# Nanobody variants against a Bacteroidota arsenate reductase

The target is arsenate reductase from Bacteroidota, possibly a single domain of it: MTITVWHLSTCSTCSRILKELGLSDSNATLKDIKTDPVTKEELESMKANVGSYKALINGRSMQFRTMDKKARDLGEDEAKELLLSHYAFLKRPVIKIDDTYFVGNSKKIVAAAKSKLNHD

The starting nanobody, numbered sequentially along its chain: EVQLVESGGGLVQAGGSLRLSCAASGFTFIFYEMGWYRQAPGKQRVVVASIFPGEPPEYPDSVKGRFTISRDNAKNTVYLQMNSLKPEDTAVYYCAKFTWARGAEDHWGQGTQVTVSS

Folding the sequences together gives this model.
Amino acid sequence: MTITVWHLSTCSTCSRILKELGLSDSNATLKDIKTDPVTKEELESMKANVGSYKALINGRSMQFRTMDKKARDLGEDEAKELLLSHYAFLKRPVIKIDDTYFVGNSKKIVAAAKSKLNHD
Amino acid sequence: EVQLVESGGGLVQAGGSLRLSCAASGFTFIFYEMGWYRQAPGKQRVVVASIFPGEPPEYPDSVKGRFTISRDNAKNTVYLQMNSLKPEDTAVYYCAKFTWARGAEDHWGQGTQVTVSS
């Protein structure tokens, strides 16, 4: 079982989720998205797994207040551009377990990641 | 096509001030962290200011308190106000568009010369 986590170390929600899943002190690879930026290849792999760039967007980023746009109104090209531009726009945590991605902090996603960890 | 066009450079005496401008086009300006590099002859390029919407500007200690970056998102323009200029500030100054993801390119303009005489 190969586990990679993209997270933000200053985000308390990320830290709580990693602790809940037992990933804080594991053999999982932890990448802080601020200091260890994703590659274009990693972003494309995330998009391929979840189905769209828009699904990766952190729509609660405070920067959306300064933009006259909502995350739901982004086209795919705009969403890709935004994700490449800055770590603030990527949902976190992103948990890859083997070939499966679990994106974001919702209770449903965290429960699905926990279930995957327990089946392997 | 990404285009960044710097202006406002020139010759100034030590202690003086200059304001640089950068006109940006070819990308969604408000999405990006913008900034300024400088490069003195024979030296590596260094970042002297950066600004991301909704966050405080960042500066290295060498210019902190003397340089102020700002942006006008309605005009797609970045500014660098340079005060208390010193001869060691002499360089070509480049406006830059920063991209976070690895493998994506940063972009910069042709540069504007700033020369500070003693």
């Amino acid at each position: 079982m190969t586990i990679t986590v993209w997270h933000l170390s200053t985000c308390s929600t990320c830290s709580r989720i990693l602790k809940e899943l037992g990933l804080s002190d594991s053999n999982a690879t932890l990448k802080d998205i601020k200091t260890d930026p994703v590659t274009k290849e990693e972003l494309e792999s995330m998009k391929a797994n979840v189905g769209s760039y828009k699904a990766l967007i952190n729509g609660r980023s405070m920067q959306f207040r300064t933009m006259d746009k909502k995350a739901r109104d982004l086209g795919e090209d705009e969403a890709k551009e935004l994700l490449l531009s800055h770590y603030a726009f990527l949902k976190r945590p992103v948990i890859k377990i083997d070939d499966t991605y679990f994106v974001g902090n919702s209770k449903k996603i965290v429960a699905a990641a926990k279930s995957k960890l327990n089946h392997d | 096509e990404v285009q960044l066009v710097e202006s406002g450079g020139g010759l100034v005496q030590a202690g003086g001030s200059l304001r640089l401008s950068c006109a940006a086009s070819g990308f969604t300006f408000i999405f990006y962290e913008m900034g300024w590099y400088r490069q003195a002859p024979g030296k590596q390029r260094v970042v002297v200011a950066s600004i991301f919407p909704g966050e405080p500007p960042e500066y290295p200690d060498s210019v902190k308190g003397r340089f102020t970056i700002s942006r006008d998102n309605a005009k797609n323009t970045v500014y660098l106000q340079m005060n208390s200029l010193k001869p060691e500030d002499t360089a070509v100054y480049y406006c830059a568009k920063f991209t976070w993801a690895r493998g994506a390119e940063d972009h910069w303009g042709q540069g504007t010369q700033v020369t500070v005489s003693s």

Every structure here, and every verdict on whether binding rises, falls or holds, is computed rather than measured.

## CDR3 and CDR2 along target residues 84 to 89

In the binder's CDR3, Phe98 grazes target Ser85 and Ala104 grazes target Lys40. Would Phe98Leu/Ala104Ile be a gain or a loss for binding?

A predicted gain, and this variant becomes the parent for the next trial. Leu98 still only brushes target Ser85, but Ile104 packs against target Leu84. Binder Phe52 picks up target Ala88 and binder Pro53 gains a backbone hydrogen bond to target Gln63, while binder Thr28 loses its hydrogen bonds to target Glu81. The added hydrophobic contact may help, though neither mutation is tested alone.

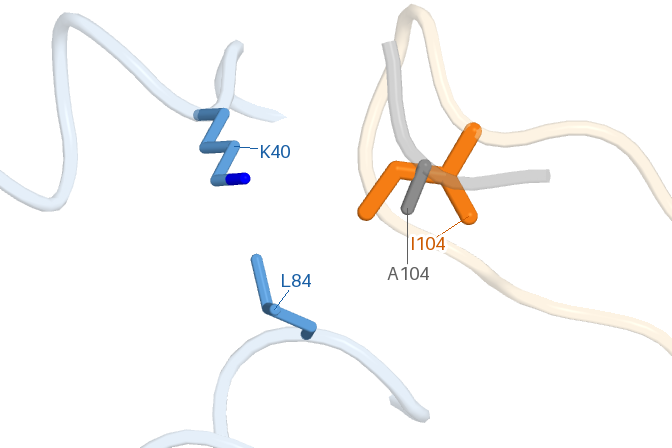
Ala104Ile beside target Lys40 and Leu84, with the old side chain gray, the new one orange and target residues blue. Throughout, dashed lines are the polar contacts of just the one model drawn; the text follows the consensus of the predictions, so the two can differ.

Binder Phe52, in CDR2, rests against target Gln63, His86, Ala88 and Phe89. Does Phe52Gln weaken or strengthen binding?

It greatly weakens predicted binding, and the parent stays. The variant cannot be placed reliably on the target. A flexible polar amide is probably a poor substitute for a ring on this partly aromatic patch.

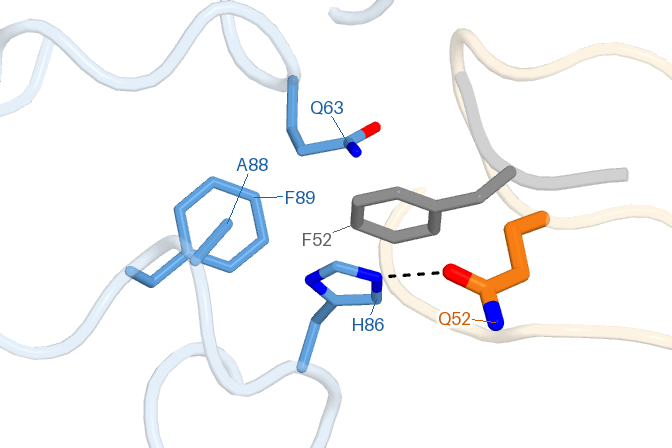
Phe52Gln with target Gln63, His86, Ala88 and Phe89.

In CDR3, binder Leu98 lightly touches target Ser85, and binder Thr99 skims target Leu84 and Ser85. Does Leu98Tyr/Thr99Ser weaken or strengthen the association?

It sharply weakens the modelled association and is dropped. No dependable binding arrangement emerges, and the faint original contacts do not explain so large a loss.

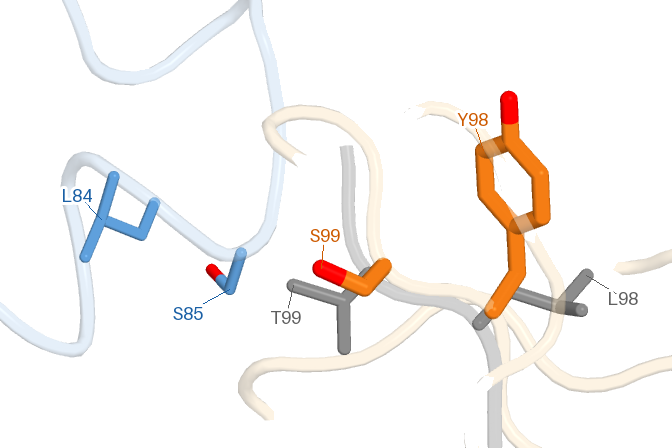
Leu98Tyr/Thr99Ser with target Leu84 and Ser85.

The parent's Phe52 covers target Gln63, His86, Ala88 and Phe89. Does the Phe52Leu variant retain less affinity than the parent?

Yes, it is predicted to retain far less. Leu52 keeps target Gln63 and His86 but misses Ala88 and Phe89. Binder Pro53 loses its contacts with target Gln63 and Thr66, although binder Thr99 now packs against target Leu84. Hydrophobicity alone seems insufficient, and the ring's breadth probably matters.

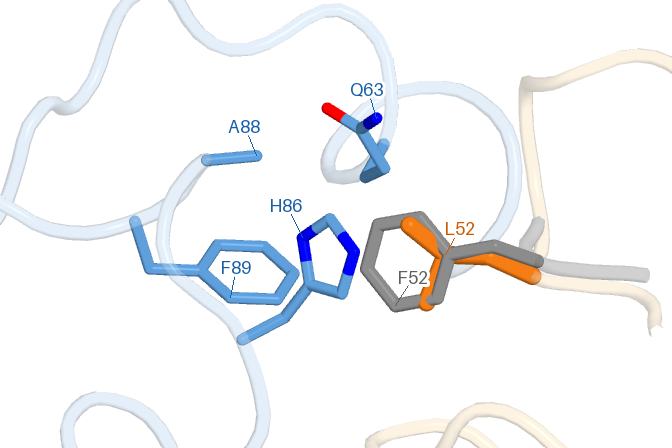
Phe52Leu with target Gln63, His86, Ala88 and Phe89.

Binder Leu98 and Thr99 make only glancing contact with the target's Leu84–Ser85 stretch. Does Leu98Gln/Thr99Ser leave binding unchanged?

No, predicted binding falls steeply, and the parent is kept. The model finds no convincing complex. These positions may support the shape of CDR3, but both trials of this pair include Thr99Ser, so its effect cannot be separated from that of position 98.

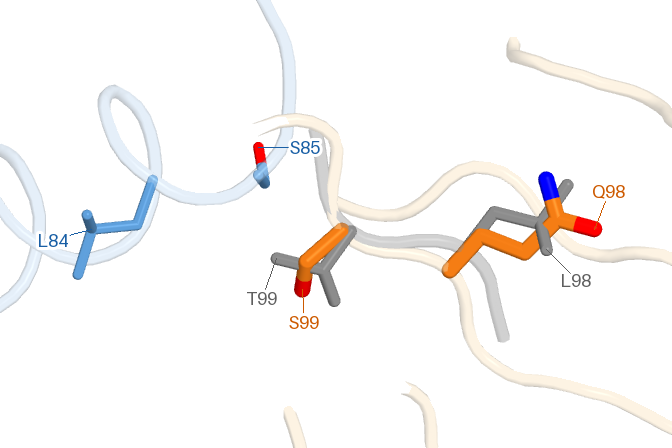
Leu98Gln/Thr99Ser with target Leu84 and Ser85.

## CDR1 and CDR2 around target Glu81 and Gln63

Binder Tyr32, in CDR1, hydrogen-bonds to target Glu81 and lies against both that residue and Ser85. Would Tyr32Lys be a gain or a loss?

A large predicted loss, with no trustworthy placement of the binder. Lysine could in principle pair with glutamate, but its charge apparently cannot replace a flat ring that packs while holding a hydroxyl in position.

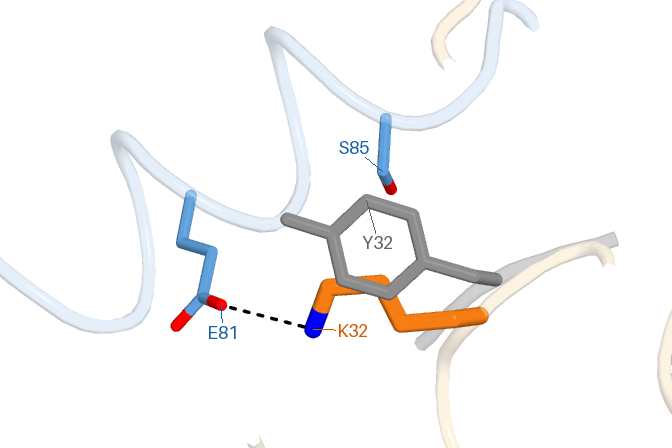
Tyr32Lys with target Glu81 and Ser85.

Binder Ile30, in CDR1, leans on target Met67. Binder Pro53, in CDR2, touches target Thr66 and makes a backbone hydrogen bond to target Gln63. Does Ile30Val/Pro53Thr weaken or strengthen binding?

It strengthens predicted binding and becomes the parent. Both new residues keep their predecessors' contacts, and binder Thr28 regains its hydrogen bonds to target Glu81. The loops may settle more comfortably, but neither mutation can take the credit alone.

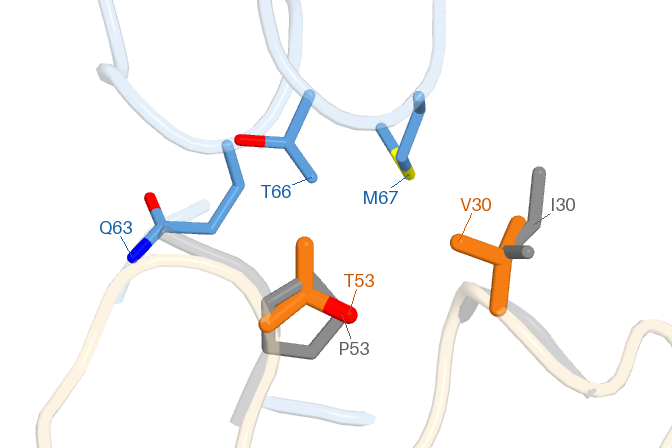
Ile30Val/Pro53Thr with target Gln63, Thr66 and Met67.

Binder Tyr32 engages target Glu81 and Ser85, while binder Phe52 meets target Gln63, His86, Ala88 and Phe89. Does Tyr32Arg/Phe52Met weaken or strengthen the association?

It greatly weakens the computed association and is set aside. The binding geometry is too uncertain to describe. Trading two rings for flexible chains probably costs packing at both sites, in line with the earlier single mutations.

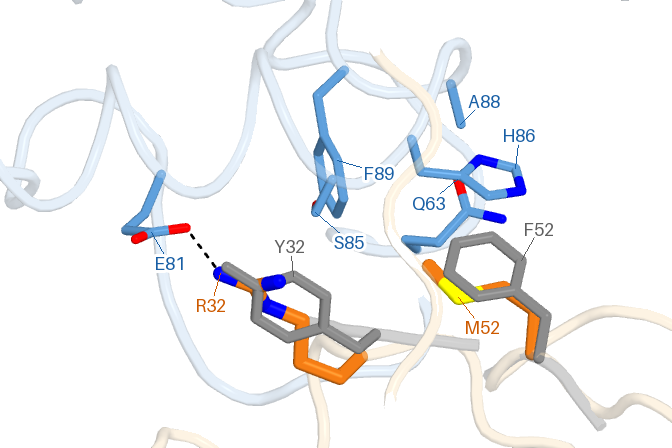
Tyr32Arg/Phe52Met with target Gln63, Glu81, Ser85, His86, Ala88 and Phe89.

Binder Phe31, in CDR1, nestles among target Met67, Lys69, Glu81 and Leu82, with a backbone hydrogen bond to Ser85. Binder Glu55, in CDR2, just reaches target Gln63. Does Phe31Leu/Glu55Tyr retain less affinity than the parent?

Yes, its expected affinity is far lower. Leu31 keeps target Met67 and Leu82 but shifts toward Gln63, Phe64 and Phe89, while Tyr55 only skims target Gln63, Tyr87 and Ala88. Binder Thr28 switches from target Glu81 to Glu78, and binder Trp100 loses its hydrogen bond to the backbone of target Ile33. CDR1 may be seated less favorably, though either mutation could contribute.

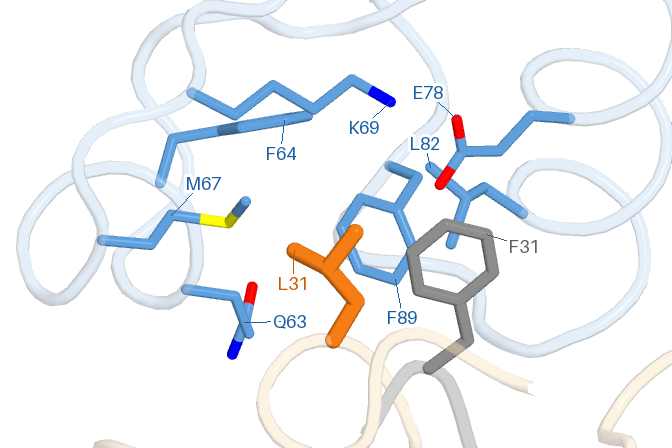
Phe31Leu with target Gln63, Phe64, Met67, Lys69, Glu78, Leu82 and Phe89.

Binder Gly54, in CDR2, has no lasting contact with the target. Does Gly54Ala leave binding unchanged?

No, predicted binding goes down, so glycine stays. Ala54 packs against target Gln63 and makes a backbone hydrogen bond to it, but binder Thr53 loses its own. Binder Thr28 also loses its backbone bond to target Glu81. Glycine may permit a turn that the extra methyl group disturbs.

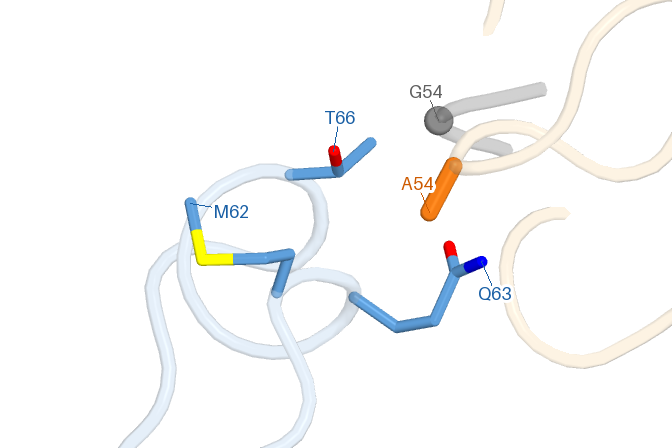
Gly54Ala with target Met62, Gln63 and Thr66.

## The CDR2 patch and the target loop around Asp36

Binder Phe52 spans target Gln63, His86, Ala88 and Phe89, and binder Thr99 brushes target Leu84 and Ser85. Would Phe52Ile/Thr99Ser be a gain or a loss?

A large computed loss. Ile52 keeps only target His86, while Ser99 preserves the light contacts of threonine. Binder Thr53 loses its backbone bond to target Gln63, which now hydrogen-bonds to binder Glu55. The shrunken footprint at position 52 is a plausible cause, although Thr99Ser may add to it.

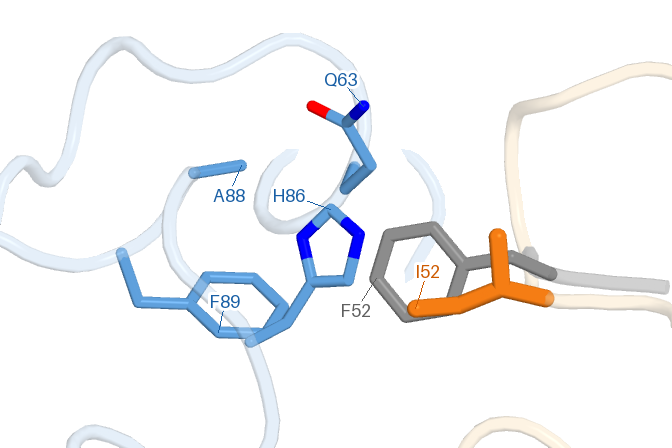
Phe52Ile with target Gln63, His86, Ala88 and Phe89.

Binder Arg102, in CDR3, forms a salt bridge with target Asp36, lies along Pro37 and Thr39, and bonds backbone to backbone with Val38. Binder Tyr32 holds target Glu81 and Ser85. Does Tyr32Leu/Arg102Phe weaken or strengthen binding?

It severely weakens predicted binding, leaving no reliable complex to inspect. Neither new side chain offers a charge or hydrogen bond to the target's carboxylates, which may explain the combined loss.

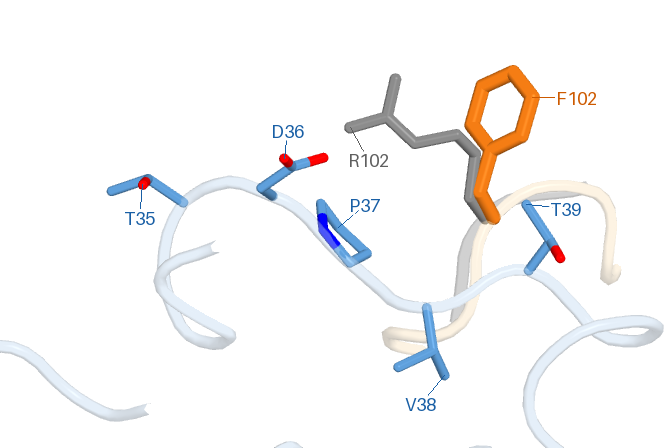
Arg102Phe with target Thr35, Asp36, Pro37, Val38 and Thr39.

Binder Thr53 contacts target Thr66 and makes a backbone hydrogen bond to target Gln63. Does Thr53Ile weaken or strengthen the association?

It strengthens the modelled association and becomes the parent. Ile53 keeps the backbone bond and packs across target Gln63, Thr66 and Met67, probably because a larger nonpolar side chain covers this helix better. Binder Glu33 and Glu55 gain hydrogen bonds to target His86 and Gln63, respectively. Binder Trp100 trades its bond to target Ile33 for packing against Lys34, binder Phe31 leaves target Lys69, and binder Thr28 loses its backbone bond to target Glu81.

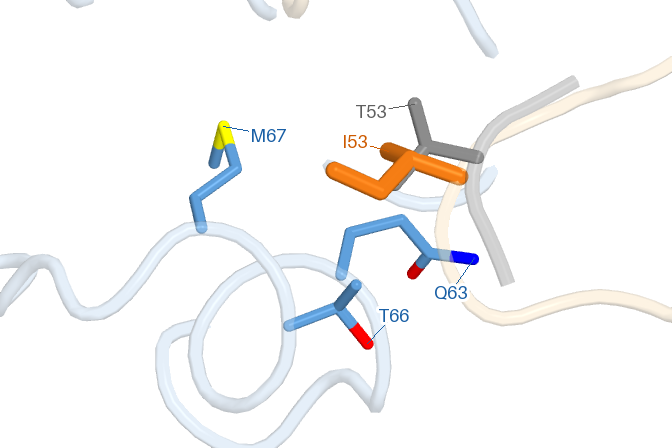
Thr53Ile with target Gln63, Thr66 and Met67.

## The binder's loops around target Ser85 and His86

Binder Trp100, in CDR3, packs against target Lys34, His86 and Tyr87, hydrogen-bonds to His86 and pairs backbones with Ser85. Binder Phe52 covers target Gln63, His86, Ala88 and Phe89. Does Phe52Thr/Trp100Tyr retain less affinity than the parent?

Yes, far less is predicted. Tyr100 packs widely and hydrogen-bonds to the target backbone at Ile33 and Val38, but Thr52 scarcely reaches target His86. The binder also loses hydrogen bonds from its Glu33, Ile53 and Glu55. Removing Phe52 could account for much of this, so tyrosine's own effect remains unknown.

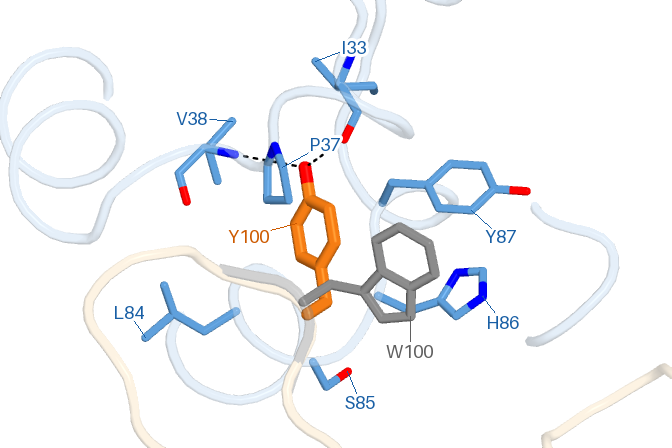
Trp100Tyr with target Ile33, Pro37, Val38, Leu84, Ser85, His86 and Tyr87.

Binder Thr28, in CDR1, now only grazes target Glu81, while binder Trp100 engages target Lys34, Ser85, His86 and Tyr87. Does Thr28Pro/Trp100Leu leave binding unchanged?

No, computed binding drops sharply. Pro28 makes no stable contact. Leu100 touches target Pro37, Leu84, Ser85 and His86 and pairs backbones with Leu84, but misses Lys34 and Tyr87. Binder Phe31 loses target Glu81 and Ser85, and binder Ile53 loses target Met67. Proline may distort CDR1, leucine may underfill the tryptophan site, or both.

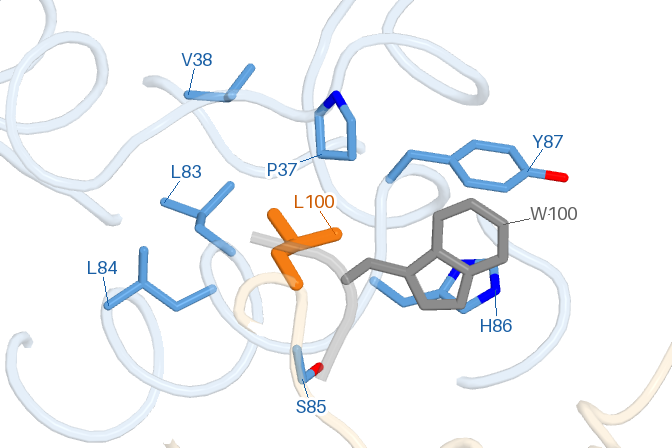
Trp100Leu with target Pro37, Val38 and Leu83 through Tyr87.

In CDR1, binder Tyr32 engages target Glu81 and Ser85, and binder Glu33 hydrogen-bonds to target His86. Would Tyr32Ala/Glu33Asp be a gain or a loss?

A large predicted loss, so the parent stands. No credible bound structure emerges. Alanine removes the ring and its hydroxyl, and the shorter aspartate may fail to reach the histidine.

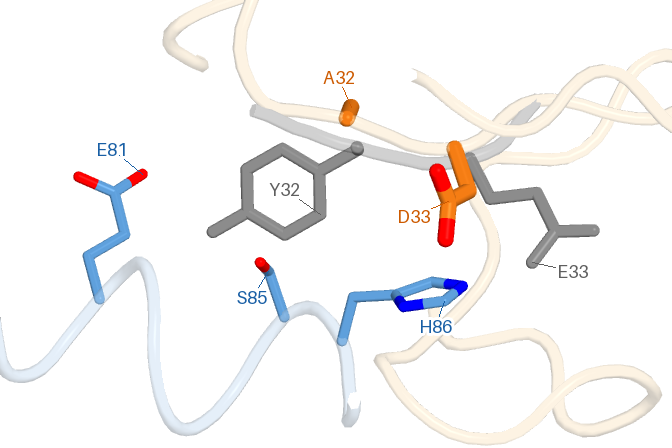
Tyr32Ala/Glu33Asp laid onto the parent's pose, with target Glu81, Ser85 and His86.

## What the target wants from a binder

The best design carries Ile30Val/Pro53Ile/Phe98Leu/Ala104Ile. It has a confidently modelled interface and is predicted to bind far better than the start.

Its sequence: EVQLVESGGGLVQAGGSLRLSCAASGFTFVFYEMGWYRQAPGKQRVVVASIFIGEPPEYPDSVKGRFTISRDNAKNTVYLQMNSLKPEDTAVYYCAKLTWARGIEDHWGQGTQVTVSS

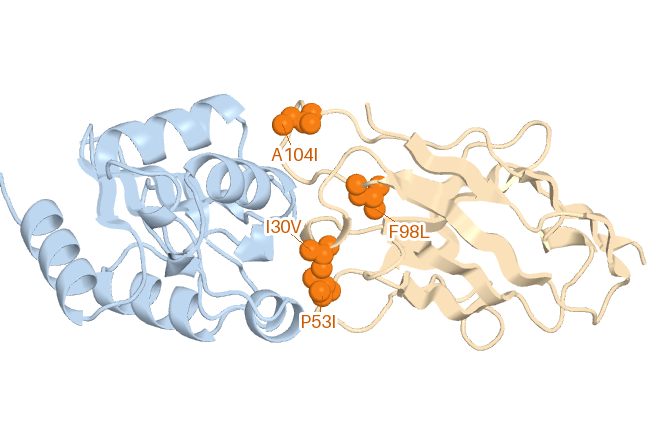
The whole final complex, with the target pale blue, the binder pale orange and side chains that differ from the start as orange spheres.

The predictions favor aromatic side chains on the binder, gathered around target residues 81 to 89. The clearest cases are Phe52, for broad packing, and Tyr32, for packing plus a hydrogen bond. Support for binder Phe31 and Trp100 comes from their contacts and from paired mutations, as does support for its Arg102 facing target Asp36 and its Glu33 facing target His86.

Around this core, they favor a branched hydrophobic isoleucine at binder position 53 and glycine at 54. Binder Val30, Leu98 and Ile104 belong to favored pairs of mutations, with Ile104 adding contact to target Leu84.

They argue against replacing the interface rings with smaller or flexible side chains, even hydrophobic or oppositely charged ones, and against combining serine at binder position 99 with tyrosine or glutamine at 98. As Gly54Ala suggests, a new contact may not pay if it displaces existing ones.